# Side-chain swaps in a minibinder for a LuxR-type domain

The target, an HTH luxR-type domain-containing protein from Bacteroidota: MYTGRYWVHLNMHHIPFSAPSVIVFNQRELMILNMIAEGLTNKEIGEKVFSSKRTVDSIRISMLRKSKSRNTAALIACSFRLGILT

The starting binder, 94 residues long: PSKAEKALASAIKTLKKLIKLDPKDPNFDDLIDDVNEYALKAKEKVQEDGEYISEKLIEEFVDSIEKFFKAHPDSPRAKWSAENLFDIASEIMQ

This is the structural model for those sequences.
């Protein structure tokens, strides 16, 4: 189990100075993205990760905004093209 | 305070409620959802709008997540939520 100080410490020492257009998904987002690509609904994803469909939907919307995708289909297509999904 | 700081402050306030709340309380899950949405809003304002959040407020957020996690050791929901919130905190600091 990671503690909050451990997570903060690791990320403060991580330096990908990213251009504004670089898409980086965190570990939770990647988990959800993979389940979306497998065709699971927000409710099904919530059951698997001990979360609500409301929270899953919020994370999905956050990923859409981060990737500038119009919809989930575009998010998945973009993710495969960028090599985020394989 | 910026919109990012207001959102993060709202997340902290809600986490403080969750720390004291029984996980069986009917409001527990909704408050977790509220925290997630506030934290995501703060991240959005930092990453998309370039807003600033003070290091002190970020530290308070991280500390509140830790206390929330420790307050509910038998709740899988609290564990996953805390891990998700730690990820968001890390992204705000990037």
């Amino acid at each position: 189990m990671y503690t909050g100080r451990y997570w903060v410490h690791l990320n403060m020492h991580h330096i990908p100075f990213s251009a504004p257009s670089v898409i980086v998904f965190n570990q939770r987002e990647l988990m959800i993205l993979n389940m979306i690509a497998e065709g699971l609904t927000n409710k099904e994803i919530g059951e698997k990760v001990f979360s609500s469909k409301r929270t899953v939907d919020s994370i999905r919307i956050s990923m859409l905004r981060k990737s500038k995708s119009r919809n989930t289909a575009a998010l998945i297509a973009c993710s495969f093209r960028l090599g985020i999904l394989t | 305070p910026s919109k990012a700081e207001k959102a993060l402050a709202s997340a902290i306030k809600t986490l403080k409620k969750l720390i004291k709340l029984d996980p069986k309380d009917p409001n527990f899950d909704d408050l977790i959802d509220d925290v997630n949405e506030y934290a995501l809003k703060a991240k959005e304002k930092v990453q998309e709008d370039g807003e600033y959040i003070s290091e002190k407020l970020i530290e308070e957020f991280v500390d509140s997540i830790e206390k929330f996690f420790k307050a509910h050791p038998d709740s899988p929901r609290a564990k996953w939520s805390a891990e998700n919130l730690f990820d968001i905190a890390s992204e705000i600091m990037q």

The binder meets the target mainly through its second and fourth helices. The site includes the target's positively charged R28, R54, R65 and K66, its nonpolar V49, F50 and I59, and polar residues such as N26 and T55. All structures and outcomes here are computed rather than measured, so they may be mistaken.

## 1. W80F

Binder W80, on helix 4, rests against target R28, I32, V49, S51 and I59. How does W80F affect affinity?

Result: Predicted affinity increases greatly, and this variant becomes the running best. F80 keeps every partner except I32. Binder E83, N84 and D87 gain contacts with target R28 or I59, while helix 2 loses some of its own. The smaller ring may let helix 4 settle more closely.

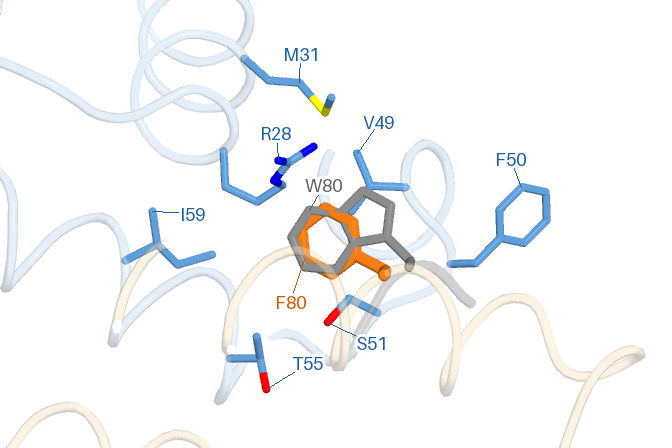
W80F beside target R28, V49, S51 and I59, with the old side chain gray, the new one orange and target residues blue. These views use one predicted model apiece and draw its polar contacts as dashes; a bond that most other predictions lack is treated as absent in the text.

## 2. E83G

Binder E83 lies against target R28 and forms a salt bridge with it. Is E83G likely to reinforce the interaction?

Result: No, it is predicted to undermine it severely. Glycine only grazes R28, and binder N84 and D87 also lose contacts with that arginine. Removing the side chain probably takes away support around R28, and glycine may loosen the helix too.

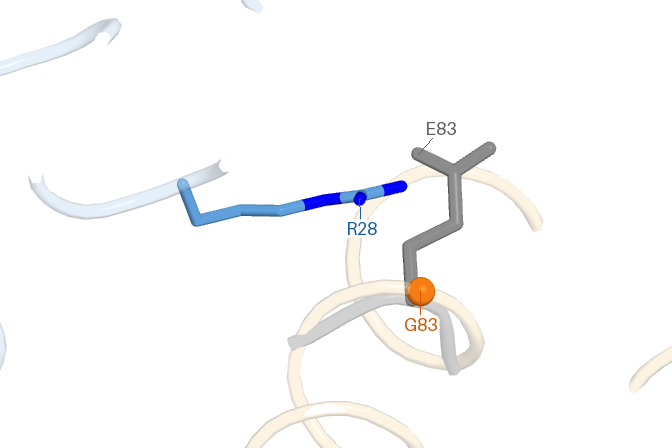
E83G beside target R28.

## 3. E91H

Binder E91 hydrogen-bonds to target N26 and pairs with K66, though it sits near the target's negative E29. Should the E91H variant be considered a downgrade from the running best?

Result: Yes, a large predicted downgrade. The histidine cannot be placed reliably, so its contacts are unknown. Losing glutamate's charge and hydrogen bond is a plausible cause.

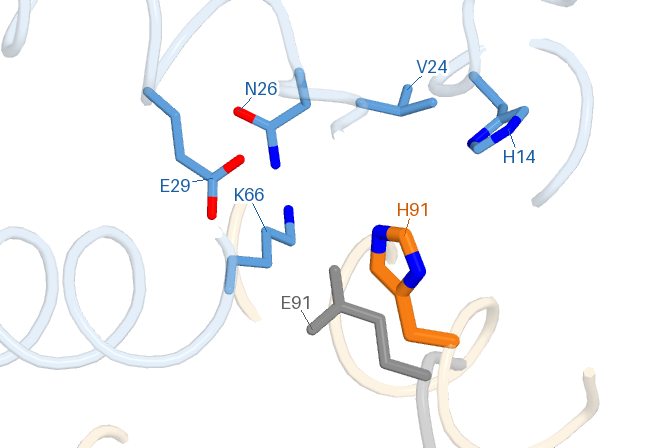
E91H with target N26, E29 and K66.

## 4. A89V

Binder A89, on helix 4, makes no lasting contact with the target. Does A89V give the target a stronger partner?

Result: No, an equivalent one is predicted, and alanine stays. Valine does not engage the target either, which may explain the tie. Binder N36 and N84 lose contacts with target T55 and I59, respectively, at no evident cost.

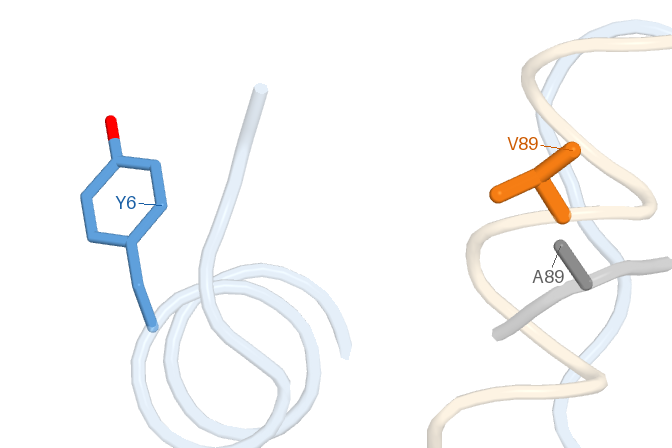
A89V with target Y6.

## 5. K43L

Binder K43, on helix 2, forms a salt bridge with target E29 and a hydrogen bond with S62, but lies close to the target's positive K66. What does K43L do to affinity?

Result: Predicted affinity increases, and the swap is kept. Leucine only brushes target R65 and K66. Binder Q47 and E48 gain contacts with target R65, although binder E44 loses its salt bridge there. Relief of the repulsion from K66, together with this rearrangement, may outweigh the lost bonds.

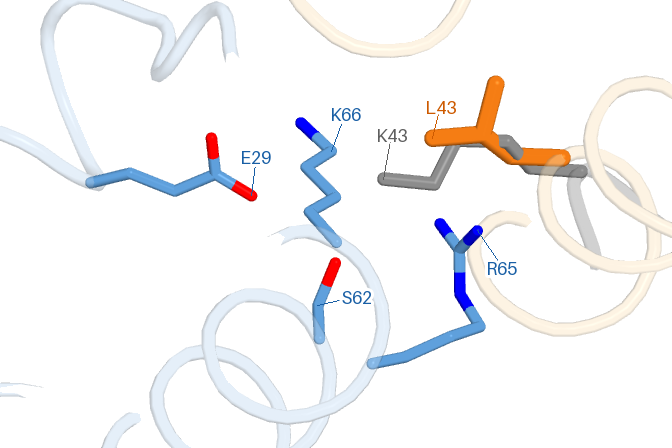
K43L among target E29, S62, R65 and K66.

## 6. E37Q

Binder E37, on helix 2, makes a salt bridge with target R54. Is the interaction likely to be reinforced by E37Q?

Result: No, it is predicted to weaken. Glutamine still reaches R54, but through a hydrogen bond alone. Since the two side chains are similar in size, the negative charge is probably what matters.

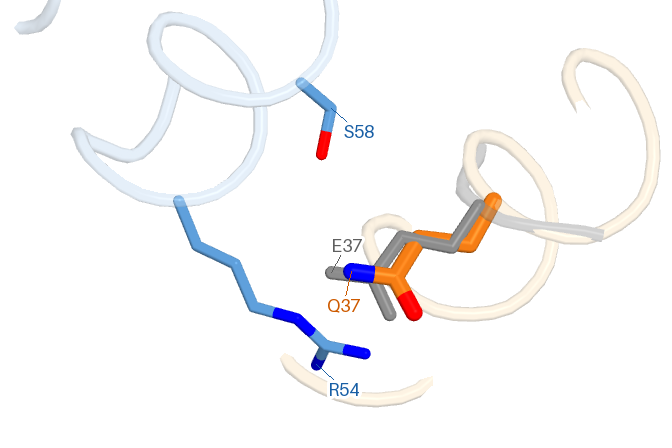
E37Q facing target R54 and S58.

## 7. N84L

Binder N84, on helix 4, leans on target R28. Would N84L be a downgrade from the running best?

Result: No, a predicted upgrade, and it is carried forward. Leucine touches both R28 and target I59. Elsewhere, binder N36 gains a hydrogen bond to target T55, while binder D33 and R77 lose polar contacts. A nonpolar side chain plausibly suits the surface formed by I59 and the hydrocarbon stem of R28, and leucine also favors helices more than asparagine does.

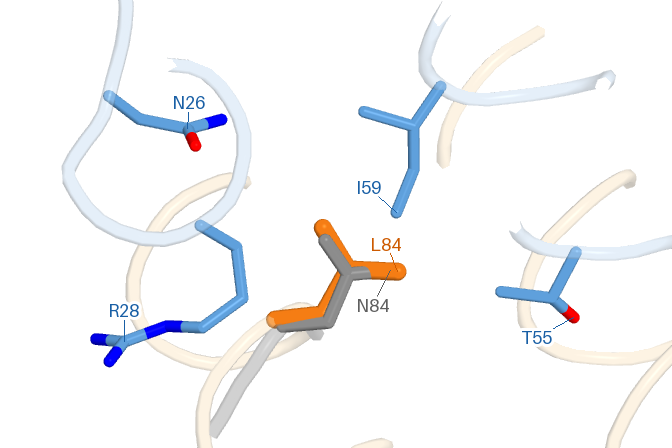
N84L beside target R28 and I59.

## 8. E91F

Binder E91 still bonds with target N26 and K66. Does E91F make the binder a stronger partner than the running best?

Result: No, a weaker one is predicted. The ring lies against target V24, F25 and N26, but glutamate's polar bonds are gone, as is the hydrogen bond from binder Q47 to target R65. The added packing apparently cannot make up the difference.

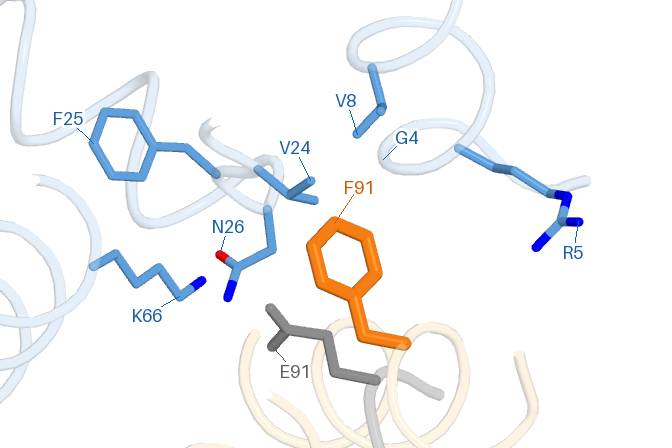
E91F with target V24, F25, N26 and K66.

## 9. N36Y

Binder N36, on helix 2, hydrogen-bonds to target T55. What is the effect of N36Y on affinity?

Result: Predicted affinity decreases sharply. Tyrosine touches T55 without the hydrogen bond, and binder R77 loses contact with target S52. A regained salt bridge between binder D33 and target R54 does not compensate. The ring is probably too bulky for this polar spot.

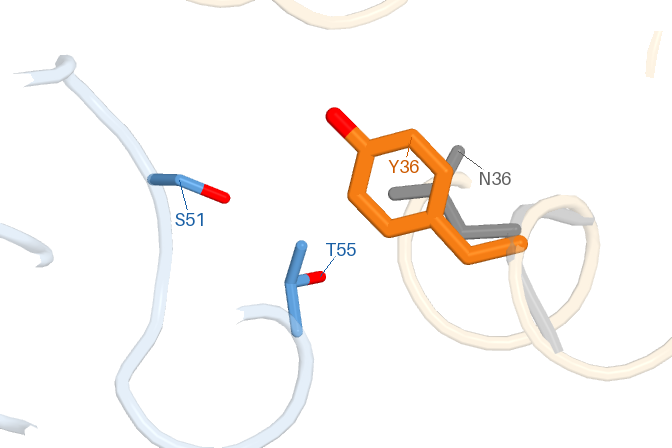
N36Y beside target S51 and T55.

## 10. Q94V

Q94, at the binder's C-terminus, has no consistent partner on the target. Is Q94V likely to reinforce the interaction?

Result: No, it is predicted to leave it as is, and the swap is not kept. Valine finds no partner either, suggesting that this position contributes little to the interface.

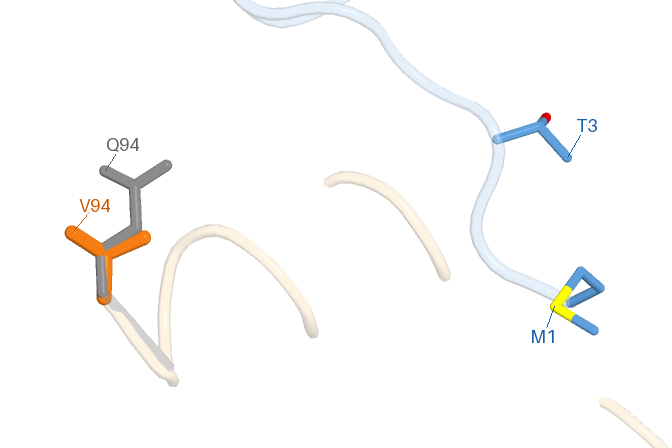
Q94V with target M1 and T3.

## 11. F80W

Binder F80 sits against target R28, V49, S51 and I59. With L43 and L84 now in place, should F80W be considered a downgrade?

Result: Yes, a predicted downgrade, so phenylalanine stays. Tryptophan keeps those partners and reaches target I32 again. Phenylalanine has now come out ahead in both backgrounds, suggesting that the fit of the ring matters more than its reach.

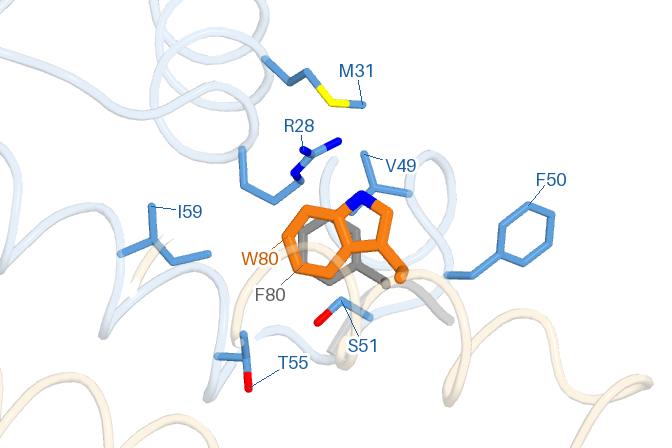
F80W among target R28, V49, S51 and I59.

## 12. P76M

Binder P76, early in helix 4, rests on target F50. Does P76M give the target a stronger partner?

Result: No, the prediction is an equivalent one, and proline stays. Methionine meets the same ring and nothing new, so either nonpolar side chain seems adequate.

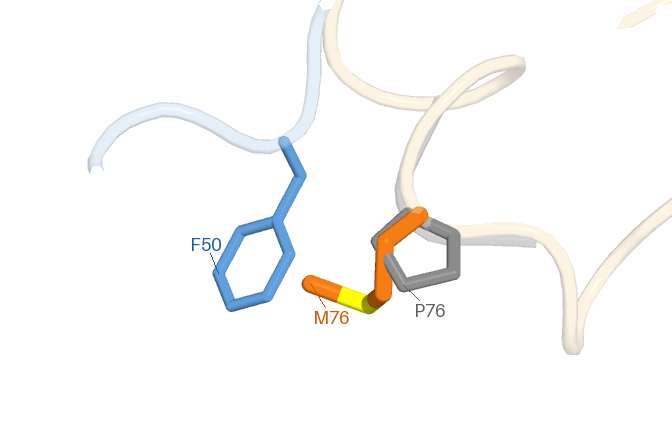
P76M beside target F50.

## 13. L40H

Binder L40, on helix 2, touches target S58. How does affinity respond to L40H?

Result: There is no discernible effect on predicted affinity, and leucine stays. Histidine hydrogen-bonds to S58 and also reaches target I59 and S62. The contacts do not explain why this brings no gain.

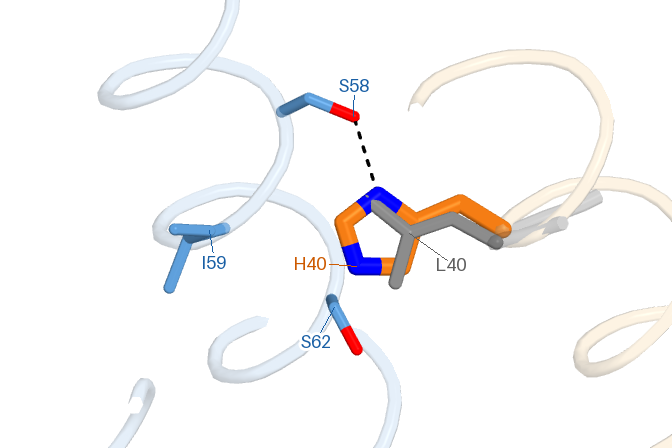
L40H facing target S58, I59 and S62.

## 14. E83M

Binder E83 still lies along target R28 and pairs with its charge. Is E83M likely to reinforce the interaction?

Result: No, it is predicted to stay about the same, and glutamate is retained. Methionine gives up the salt bridge but remains against R28. Set beside the large loss with glycine in an earlier background, this suggests that a long, helix-friendly side chain matters more here than charge.

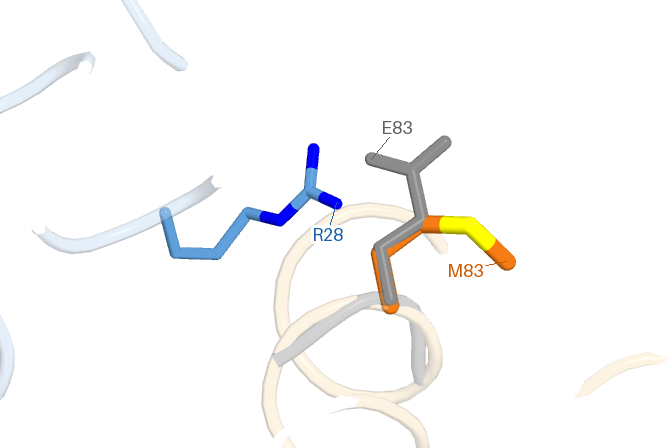
E83M beside target R28.

## 15. S90W

Binder S90, on helix 4, has no stable contact with the target. Is the S90W variant a downgrade from the running best?

Result: No, it is predicted to be essentially a lateral move, and serine stays. Even tryptophan finds no lasting contact, so its bulk probably lies outside the interface.

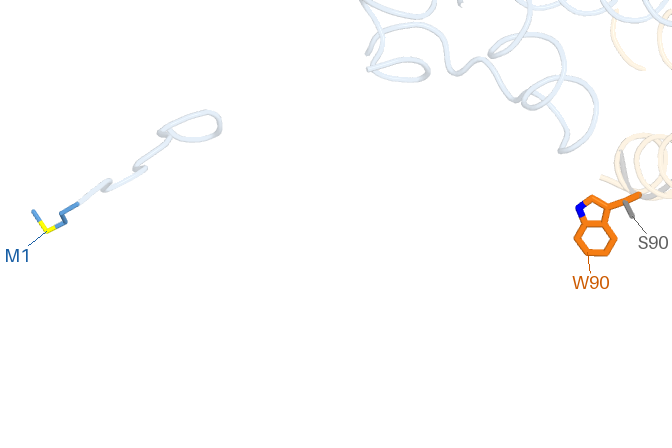
S90W with target M1.

## 16. R77K

Binder R77, on helix 4, lies against target S52. Would R77K give the target a stronger partner?

Result: No, a comparable one is expected, and arginine stays. Lysine touches target S51 instead, and binder D33 gains a salt bridge with target R54. The two long, positive side chains seem interchangeable beside this loop.

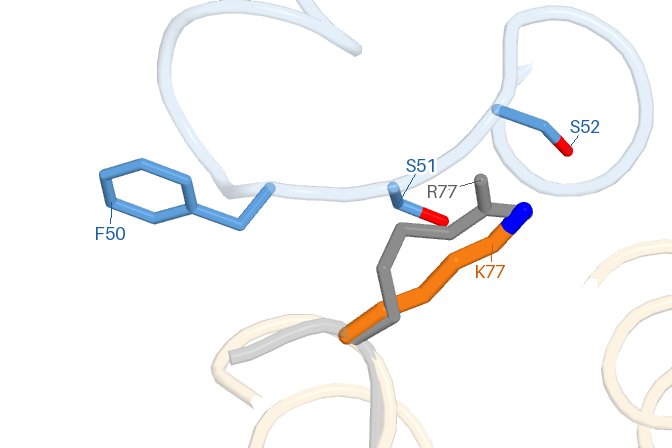
R77K beside target F50, S51 and S52.

## 17. E48D

Binder E48, on helix 2, rests against target R65 and forms a salt bridge with it. What effect does E48D have on affinity?

Result: Predicted affinity shows no discernible change, and the running best stands. Aspartate preserves both interactions, perhaps because the flexible arginine can accommodate a shorter acid.

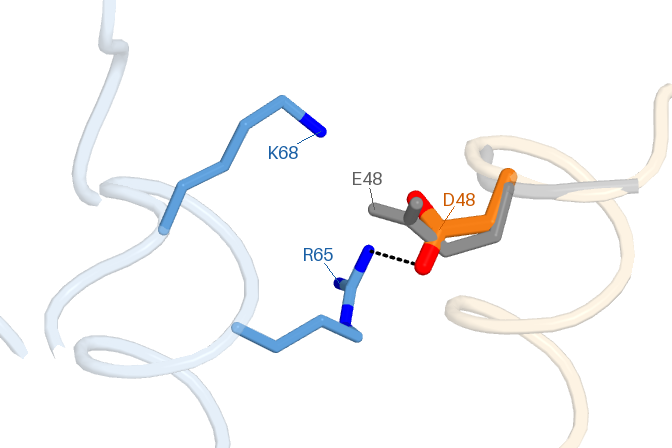
E48D with target R65 and K68.

## What this target wants from a binder

The best design carries W80F, K43L and N84L, and is predicted to bind far better than the start, with a confidently modelled interface.

Its sequence: PSKAEKALASAIKTLKKLIKLDPKDPNFDDLIDDVNEYALKALEKVQEDGEYISEKLIEEFVDSIEKFFKAHPDSPRAKFSAELLFDIASEIMQ

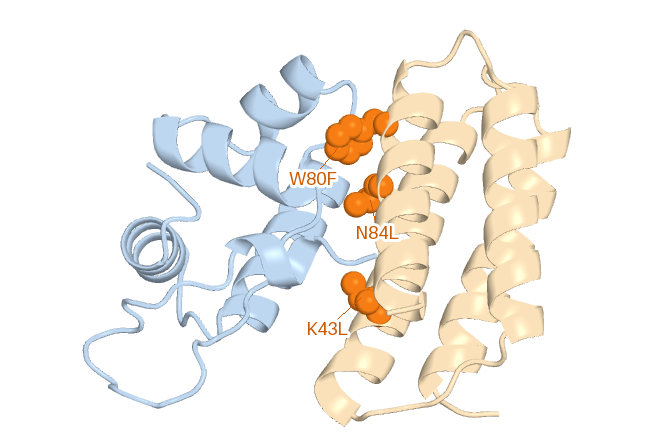
The final complex, with the target pale blue, the binder pale orange and the side chains changed by W80F, K43L and N84L as orange spheres.

On binder helix 4, the predictions favor nonpolar packing around target R28 and I59, with phenylalanine at position 80 and leucine at 84. Position 83 does best with a side chain long enough to lie along R28, whether glutamate or methionine. At 91 they favor glutamate, which bonds to target N26 and K66.

On binder helix 2, they favor a small polar asparagine at 36 for target T55, a negative charge at 37 for target R54, and leucine over lysine at 43, near target K66. Either acid serves at 48, opposite target R65. Binder D33, D34 and D87 also make polar contacts, but their importance is untested.

The predictions argue against tryptophan at binder position 80, tyrosine at 36, glycine at 83, glutamine at 37, and histidine or phenylalanine at 91. The swaps tried at 40, 76, 77, 89, 90 and 94 make little difference. Overall, they favor a snug nonpolar patch flanked by acids that meet the target's positive charges.